# Side-chain replacements in an antibody Fv against a bacterial drug:proton antiporter

The target is a bacterial protein annotated as a drug:proton antiporter, possibly just one domain of it: MSQHPEITVRQIASDDELSACLDIRRVVFIDEQGVSEVEEMDGKEHICDHLIALDGDEAVATSRLNWLDGTKLKIQRVAVLKPYRGSGIGLKMIREAIRIGSERPGIGMVILEAQVSAIGFYEKIGFVAEGPVFMDAGIEHRLMTLPLD

The starting binder is an antibody Fv: VH: DVQLQESGPSLVKPSQTLSLTCSVTGDSISDDYWSWIRKFPGNRLEYMGYVNSAPNTYYNPSLKSRISITRDTSKNQYYLDLNSVTTEDTATYYCANASEEYWGQGTLVTVSA VL: DIVLTQSPATLSVTPGNSVSLSCRASQSVHDFLHWYQQKSHESPRLLIKFAKYLLSGIPSRFSGSGSGTDFTLSINSVETEDFGMYFCQQLTLRSITFGGGTKLEIK

Computed backbone of the complex, before any changes:
Amino acid sequence: MSQHPEITVRQIASDDELSACLDIRRVVFIDEQGVSEVEEMDGKEHICDHLIALDGDEAVATSRLNWLDGTKLKIQRVAVLKPYRGSGIGLKMIREAIRIGSERPGIGMVILEAQVSAIGFYEKIGFVAEGPVFMDAGIEHRLMTLPLD
Amino acid sequence: DVQLQESGPSLVKPSQTLSLTCSVTGDSISDDYWSWIRKFPGNRLEYMGYVNSAPNTYYNPSLKSRISITRDTSKNQYYLDLNSVTTEDTATYYCANASEEYWGQGTLVTVSA
Amino acid sequence: DIVLTQSPATLSVTPGNSVSLSCRASQSVHDFLHWYQQKSHESPRLLIKFAKYLLSGIPSRFSGSGSGTDFTLSINSVETEDFGMYFCQQLTLRSITFGGGTKLEIK
Repeated sequence: MSQHPEITVRQIASDDELSACLDIRRVVFIDEQGVSEVEEMDGKEHICDHLIALDGDEAVATSRLNWLDGTKLKIQRVAVLKPYRGSGIGLKMIREAIRIGSERPGIGMVILEAQVSAIGFYEKIGFVAEGPVFMDAGIEHRLMTLPLD
Repeated sequence: DVQLQESGPSLVKPSQTLSLTCSVTGDSISDDYWSWIRKFPGNRLEYMGYVNSAPNTYYNPSLKSRISITRDTSKNQYYLDLNSVTTEDTATYYCANASEEYWGQGTLVTVSA
Repeated sequence: DIVLTQSPATLSVTPGNSVSLSCRASQSVHDFLHWYQQKSHESPRLLIKFAKYLLSGIPSRFSGSGSGTDFTLSINSVETEDFGMYFCQQLTLRSITFGGGTKLEIK
């Protein structure tokens, strides 16, 4: 019996899984970080793609994939439940997003707006921080980019 | 402030293609999802579809064989083409942004011989 | 396909009274349900998203509740400006559909 069961990361396959992803975002962004529901839930959930990280049948992490102008993939709403942080799930999820972006014709860039506290995590993956610090939902952020070749 | 405006013919004959333009000001269409919705006589609404930045489309399954939604980001416009219309396609046609907070005024299209 | 059934089809009310409008889904839509208002000669206006979250600028007398298959839009102390059509809309991965509407009219 494994103390660290293997985590599956994939795109969601149902509205049940979308609901589970939104519940994770509510815990992480609304409950823990104090983002308002209106700011967190911006109405784009059904028109974006979503990644889910599963511990068996239990959703433990998510991110939203927003496709821009036919040339970019924007990774948004990266959330890992607190007990699962520091276990490589976030990394696995971002790598899956990059893989999906690299496979779609026309996509030459992956971008994200990282909370300042998370910049180091994304830099280790290969993202580069650009531009000034800005506020989003009361939290400091920077744009980060990763070219796809 | 975002504004949307529908334009196109008010009368179309059966079997023809209905073509409408939505002109958007106050925001760029390249970074959002853009929808067409219609309202039939009798106040029934039907979501027709959207186009997004990717570009991906969603089409209502009831219209899938007849509908095309396209965009031109250089003109900041997106378009509806509905093929092979019948009198049952008579409706007021609206364009709207993805969150559906901003709508055009609507344009009545009558399909009649 | 997911069908949204709104009831009643017409609701007559004296201004100042409170009302509740029902939307029932043929299968669960979780909380992926929005409410719209459309007054005569106007475009539809989004009031509530995700069953219960009121958009900025919408009066606090409007509220929404429910999840799964049964949803309610409530208007506390109806004002004359509230008369018109009300529609629910579901946005699931399978489809995007509207309910048939409830007409709110003066008694």

The prefixes H: and L: mark the binder's heavy and light chains, each numbered sequentially. Residues without a prefix, such as H46 and L18, belong to the target.

The site combines helices and loops. At the start, the light chain covers the helical stretch from D15 to R26 and reaches E37, M41 and H46, while the heavy chain lies against I47 and the segment from W67 to G70. All structures and changes in binding described here are computed, and none is measured.

## 1. Positions H:33 and L:91

This design replaces Y with F at position H:33 and L with Q at position L:91. H:Y33 rests on I47 and hydrogen-bonds to its backbone, and L:L91 lies against H46.

In silico it underperforms the start by a wide margin, and no reliable binding arrangement emerges. Losing the tyrosine hydroxyl or putting a polar amide at a hydrophobic contact could each be responsible. The start remains the running best.

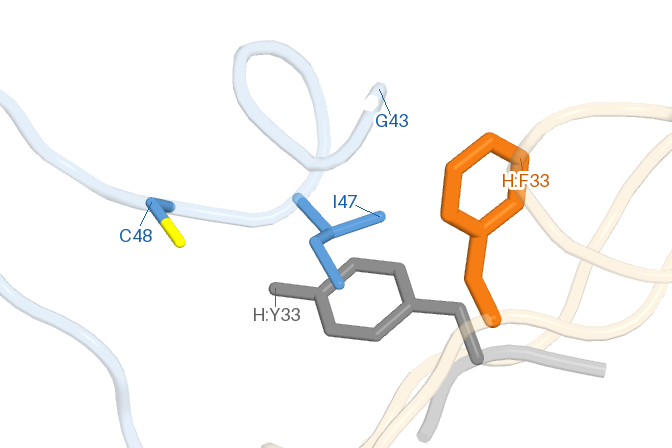
Y to F at position H:33 beside G43, I47 and C48, with the old side chain gray, the new one orange and the target's residues blue. Only one of the repeated predictions is pictured each time, with dashes for its possible hydrogen bonds; only those that persist from model to model count as bonds in the text.

## 2. Position H:52

N becomes Q at position H:52, in CDR-H2, where the asparagine grazes I47.

The design outperforms the start in silico and becomes the running best. The longer amide brushes W67 and R104, while H:S53 loses its hydrogen bonds to W67 and D69 and its contact with L68. These contacts do not explain the gain.

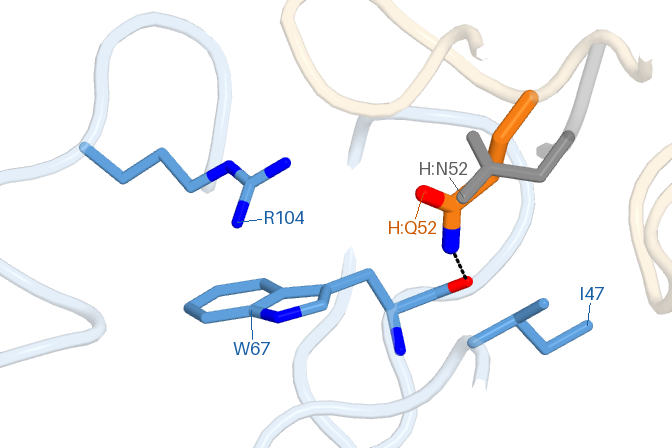
N to Q at position H:52, with I47, W67 and R104.

## 3. Positions L:91 and L:94

CDR-L3 takes L to I at position L:91 and R to K at position L:94. The leucine touches H46, and the arginine has no stable partner.

The pair outperforms the running best in silico and is carried forward. L:I91 still meets H46 and L:K94 skims D15, although some contacts vanish, including a salt bridge from H:D32 to K44. Isoleucine may fit better beside H46, but neither replacement can be credited alone.

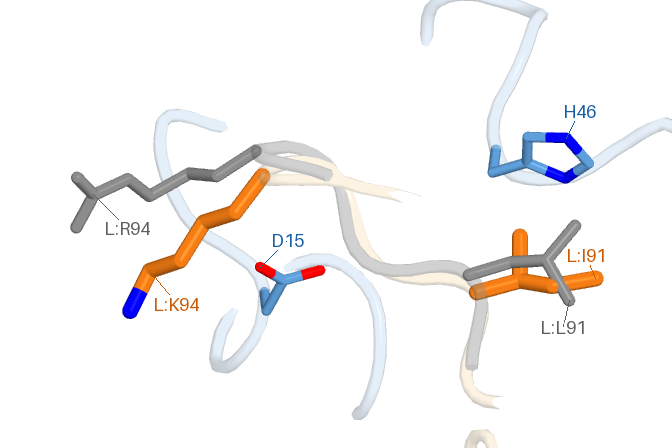
L to I at position L:91 and R to K at position L:94, with D15 and H46.

## 4. Positions H:56 and L:53

Here N becomes Y at position H:56, and Y becomes H at position L:53. The asparagine lightly touches I47, and the tyrosine lies against E37.

The design underperforms in silico and is dropped. H:Y56 leans on R104, and L:H53 keeps the E37 contact and adds a hydrogen bond to it. The added contacts leave the decline unexplained.

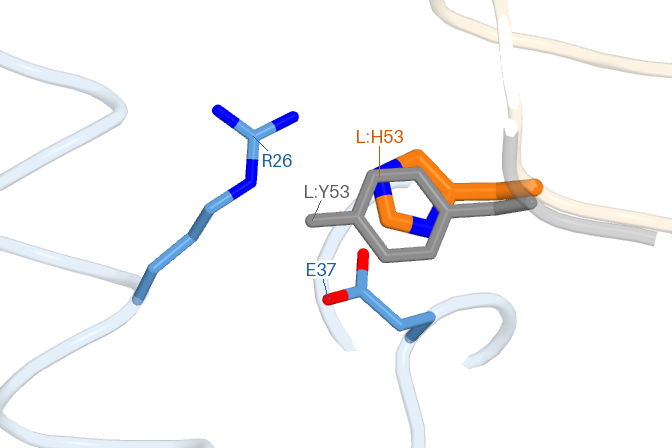
Y to H at position L:53, with R26 and E37.

## 5. Position H:99

S becomes A at position H:99, a CDR-H3 residue in faint contact with D42 and G43.

Predicted binding holds level, and the running best stands. Alanine grazes the same residues, so the hydroxyl seems to contribute little here.

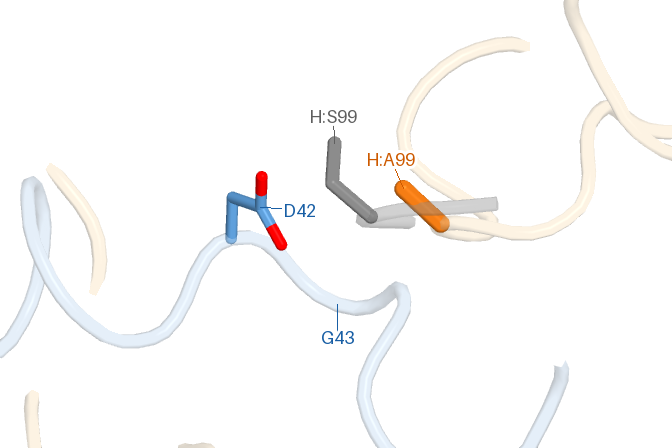
S to A at position H:99, with D42 and G43.

## 6. Positions L:32 and L:91

The replacements are F to W at position L:32 and I to Y at position L:91. The phenylalanine nestles among D15, L18, S19 and L22, and the isoleucine touches H46.

This design heavily underperforms the running best in silico and is discarded. The complex cannot be modelled with confidence. Both side chains grow, and either may overcrowd a close fit.

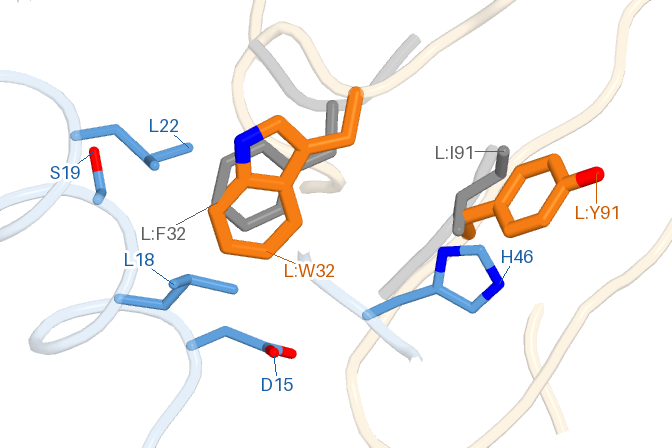
F to W at position L:32 and I to Y at position L:91, with D15, L18, S19, L22 and H46.

## 7. Positions H:53 and L:51

S becomes N at position H:53, which skims D69 and G70. A becomes S at position L:51, which has no lasting target contact.

The result is a tie in silico, and neither replacement is kept. H:N53 touches W67 through G70 only lightly and L:S51 stays clear, probably too little contact to matter.

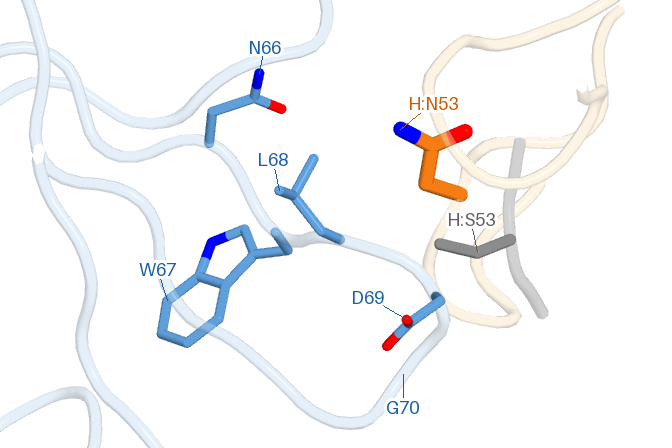
S to N at position H:53, with N66, W67, L68, D69 and G70.

## 8. Position H:31

In CDR-H1, D becomes N at position H:31. The aspartate just reaches K44.

In silico the design matches the running best without displacing it. Asparagine makes the same faint contact, and H:N56 gains a hydrogen bond to R104. The negative charge appears dispensable at this stage.

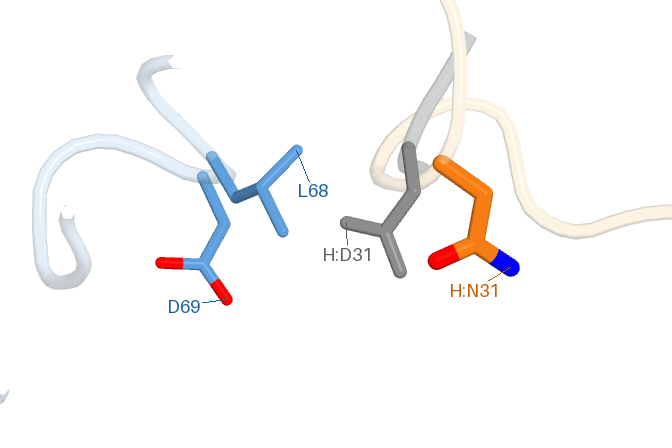
D to N at position H:31, with L68 and D69.

## 9. Position H:50

Y becomes F at position H:50, whose ring sits against I47.

The prediction hardly moves, so the tyrosine stays. Phenylalanine preserves the contact, and H:D32 regains its salt bridge to K44. In this setting the ring seems to matter more than the hydroxyl.

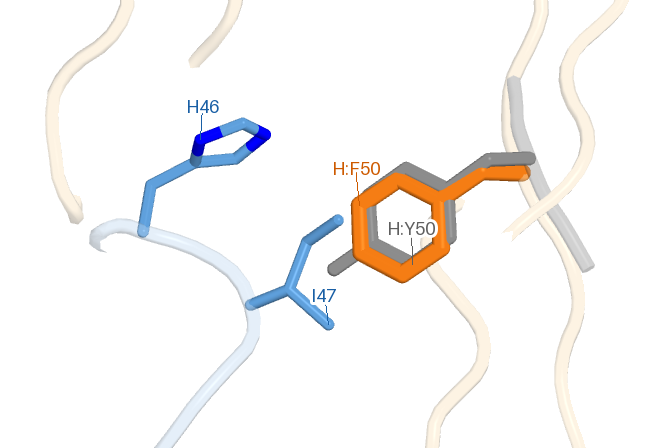
Y to F at position H:50, with H46 and I47.

## 10. Position H:57

T becomes I at position H:57, a CDR-H2 residue with no regular partner on the target.

The design draws level in silico and is not adopted. Isoleucine also stays off the target, which probably explains the indifference.

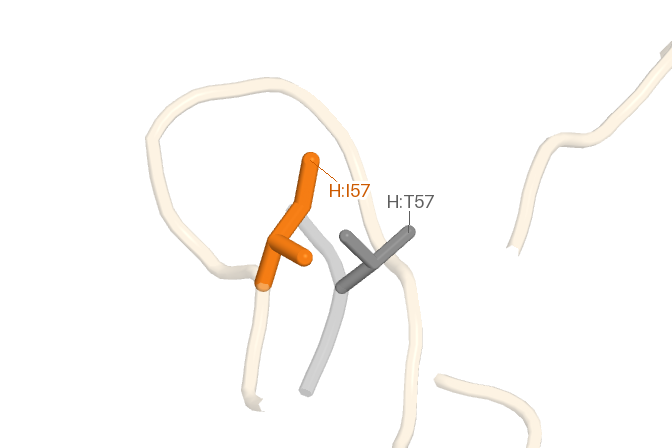
T to I at position H:57, with no target residue near enough to be drawn.

## 11. Position H:98

A becomes E at position H:98, in CDR-H3. The alanine brushes G43 and I47.

Outperforming the running best in silico, this design takes its place. The glutamate makes no lasting target contact, but H:D31 now meets L68 and hydrogen-bonds to the D69 backbone, and H:D32 settles against K44. L:F50 loses touch with L22. The benefit may be indirect, through a reseating of CDR-H1.

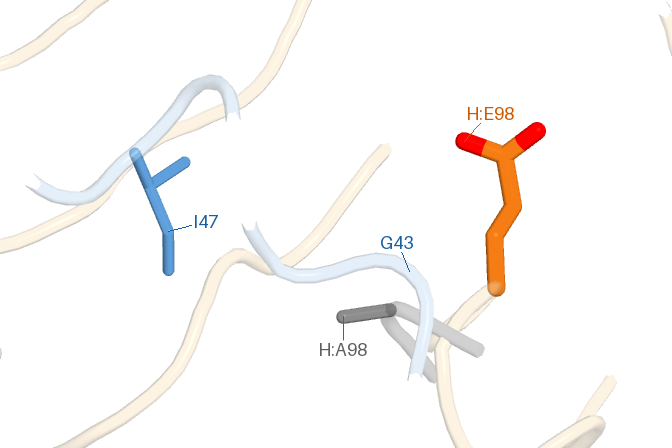
A to E at position H:98, with G43 and I47.

## 12. Positions H:32 and H:50

This design has D to I at position H:32 and Y to D at position H:50. The aspartate forms a salt bridge with K44, and the tyrosine covers H46 and I47.

It underperforms severely in silico, yields no trustworthy complex and is rejected. Isoleucine cannot pair with the lysine's charge, and aspartate puts a charge where a ring met hydrophobic surface. Either could account for the loss.

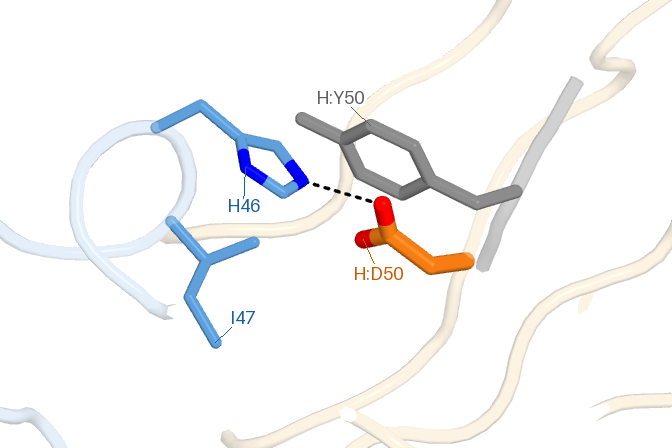
Y to D at position H:50, with H46 and I47.

## 13. Positions L:53 and L:91

Y becomes S at position L:53, and I becomes Y at position L:91. The old tyrosine hydrogen-bonds to R26 and rests on E37, while the isoleucine adjoins H46.

In silico the design greatly underperforms the running best, which stands. L:S53 hydrogen-bonds to E37 but loses R26, and L:Y91 still touches H46. The contacts of H:D31 with L68 and of H:D32 with K44 disappear. Tyrosine at L:91 also features in design 6, which casts suspicion on its bulk, though it is never tested alone.

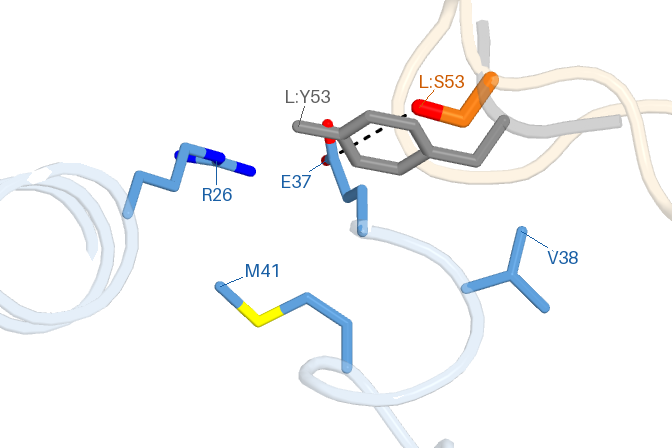
Y to S at position L:53, with R26, E37, V38 and M41.

## 14. Positions L:50 and L:91

F becomes Y at position L:50, next to M41, and I becomes R at position L:91, next to H46.

The pair underperforms in silico and is set aside. L:Y50 extends to G43 and E45, and L:R91 keeps H46. Other contacts form too, but H:D31 withdraws from L68 and D69, and H:D32 sits less closely on K44. The larger side chains may shift the Fv at the expense of CDR-H1.

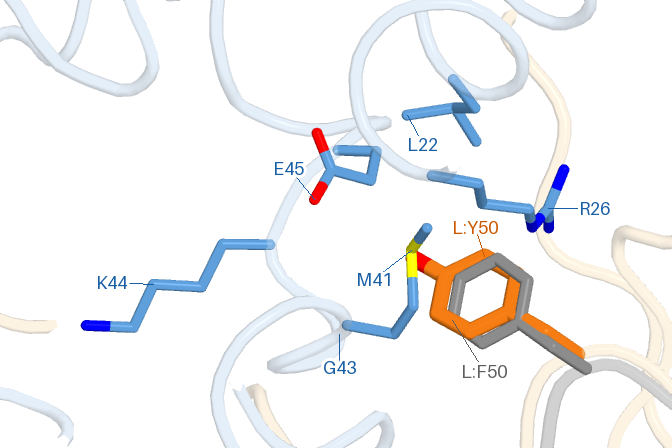
F to Y at position L:50, with L22, R26, M41, G43, K44 and E45.

## 15. Position H:31

D becomes F at position H:31, where the aspartate now touches L68 and hydrogen-bonds to the D69 backbone.

The design underperforms in silico, so the aspartate is retained. The ring lies against L68 and D69, but the hydrogen bond is gone, as is one from L:K49 to the V38 backbone. Since asparagine is tolerated in design 8, small size and polarity may count for more here than charge.

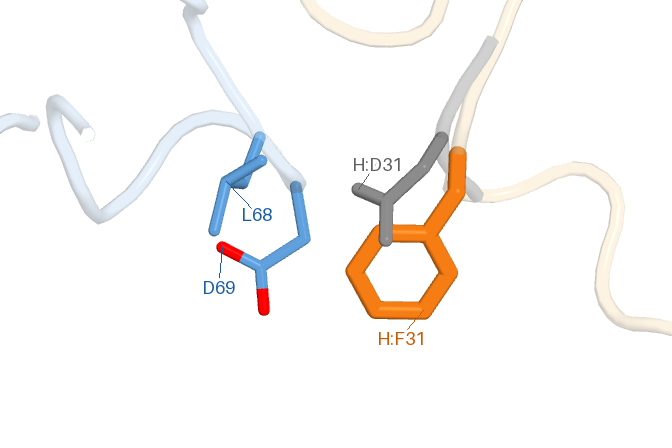
D to F at position H:31, with L68 and D69.

## 16. Positions H:55 and H:101

P becomes E at position H:55, and E becomes D at position H:101. Neither old residue has a persistent target contact.

Together they outperform the running best in silico and are kept. H:E55 grazes R104, and H:D101 stays off the target. H:Q52 gains a hydrogen bond to N66, and H:Y50 and H:N56 gain bonds to the backbones of H46 and I47, while H:D31 loses its bond to D69. Removing proline may let CDR-H2 settle differently, but the two effects cannot be separated.

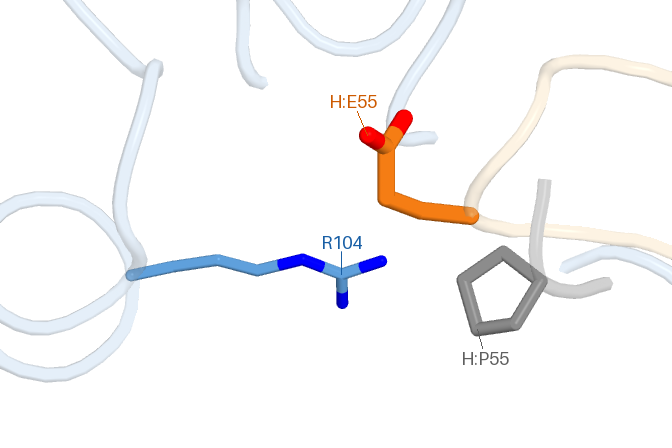
P to E at position H:55, with R104.

## The final design

Design 16 is the overall best: VH: DVQLQESGPSLVKPSQTLSLTCSVTGDSISDDYWSWIRKFPGNRLEYMGYVQSAENTYYNPSLKSRISITRDTSKNQYYLDLNSVTTEDTATYYCANESEDYWGQGTLVTVSA VL: DIVLTQSPATLSVTPGNSVSLSCRASQSVHDFLHWYQQKSHESPRLLIKFAKYLLSGIPSRFSGSGSGTDFTLSINSVETEDFGMYFCQQITLKSITFGGGTKLEIK

It carries H:Q52, H:E55, H:E98, H:D101, L:I91 and L:K94. It far outperforms the start in silico, and its interface is modelled with confidence.

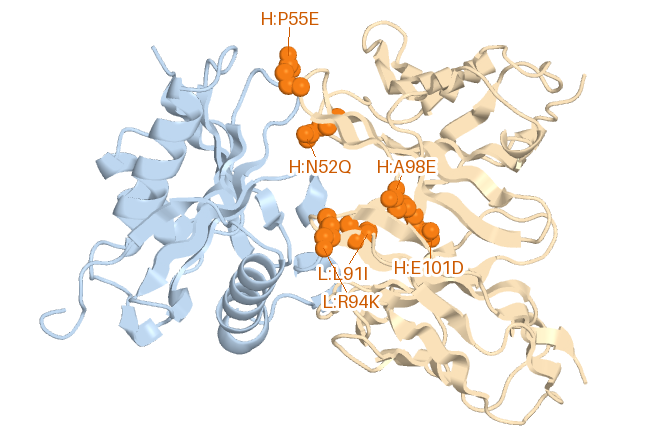
The whole final complex, with the target pale blue, the binder pale orange and the side chains that differ from the start as orange spheres.

## What this target wants from a binder

The predictions favor aromatic rings at H:33 and H:50 over H46 and I47, with a medium-sized aliphatic residue at L:91 beside H46. On the light chain, the modelled interface also rests on L:F32 and L:L93 against the helix bearing D15 and L18, on L:F50 against M41, and on L:Y53 between R26 and E37.

Polar partners complete the site. H:D32 and H:E100 pair with K44, L:D31 pairs with R26, and L:H30 hydrogen-bonds to D16. A small polar residue is favored at H:31 and glutamine at H:52. Glutamate at H:98 is predicted to help without steadily touching the target.

The predictions disfavor phenylalanine at H:31. They also argue against a bulky or polar residue at L:91, enlarging L:F32, shrinking L:Y53, and giving up the H:50 ring or the H:32 acid, although these lessons all come from paired replacements and are less certain.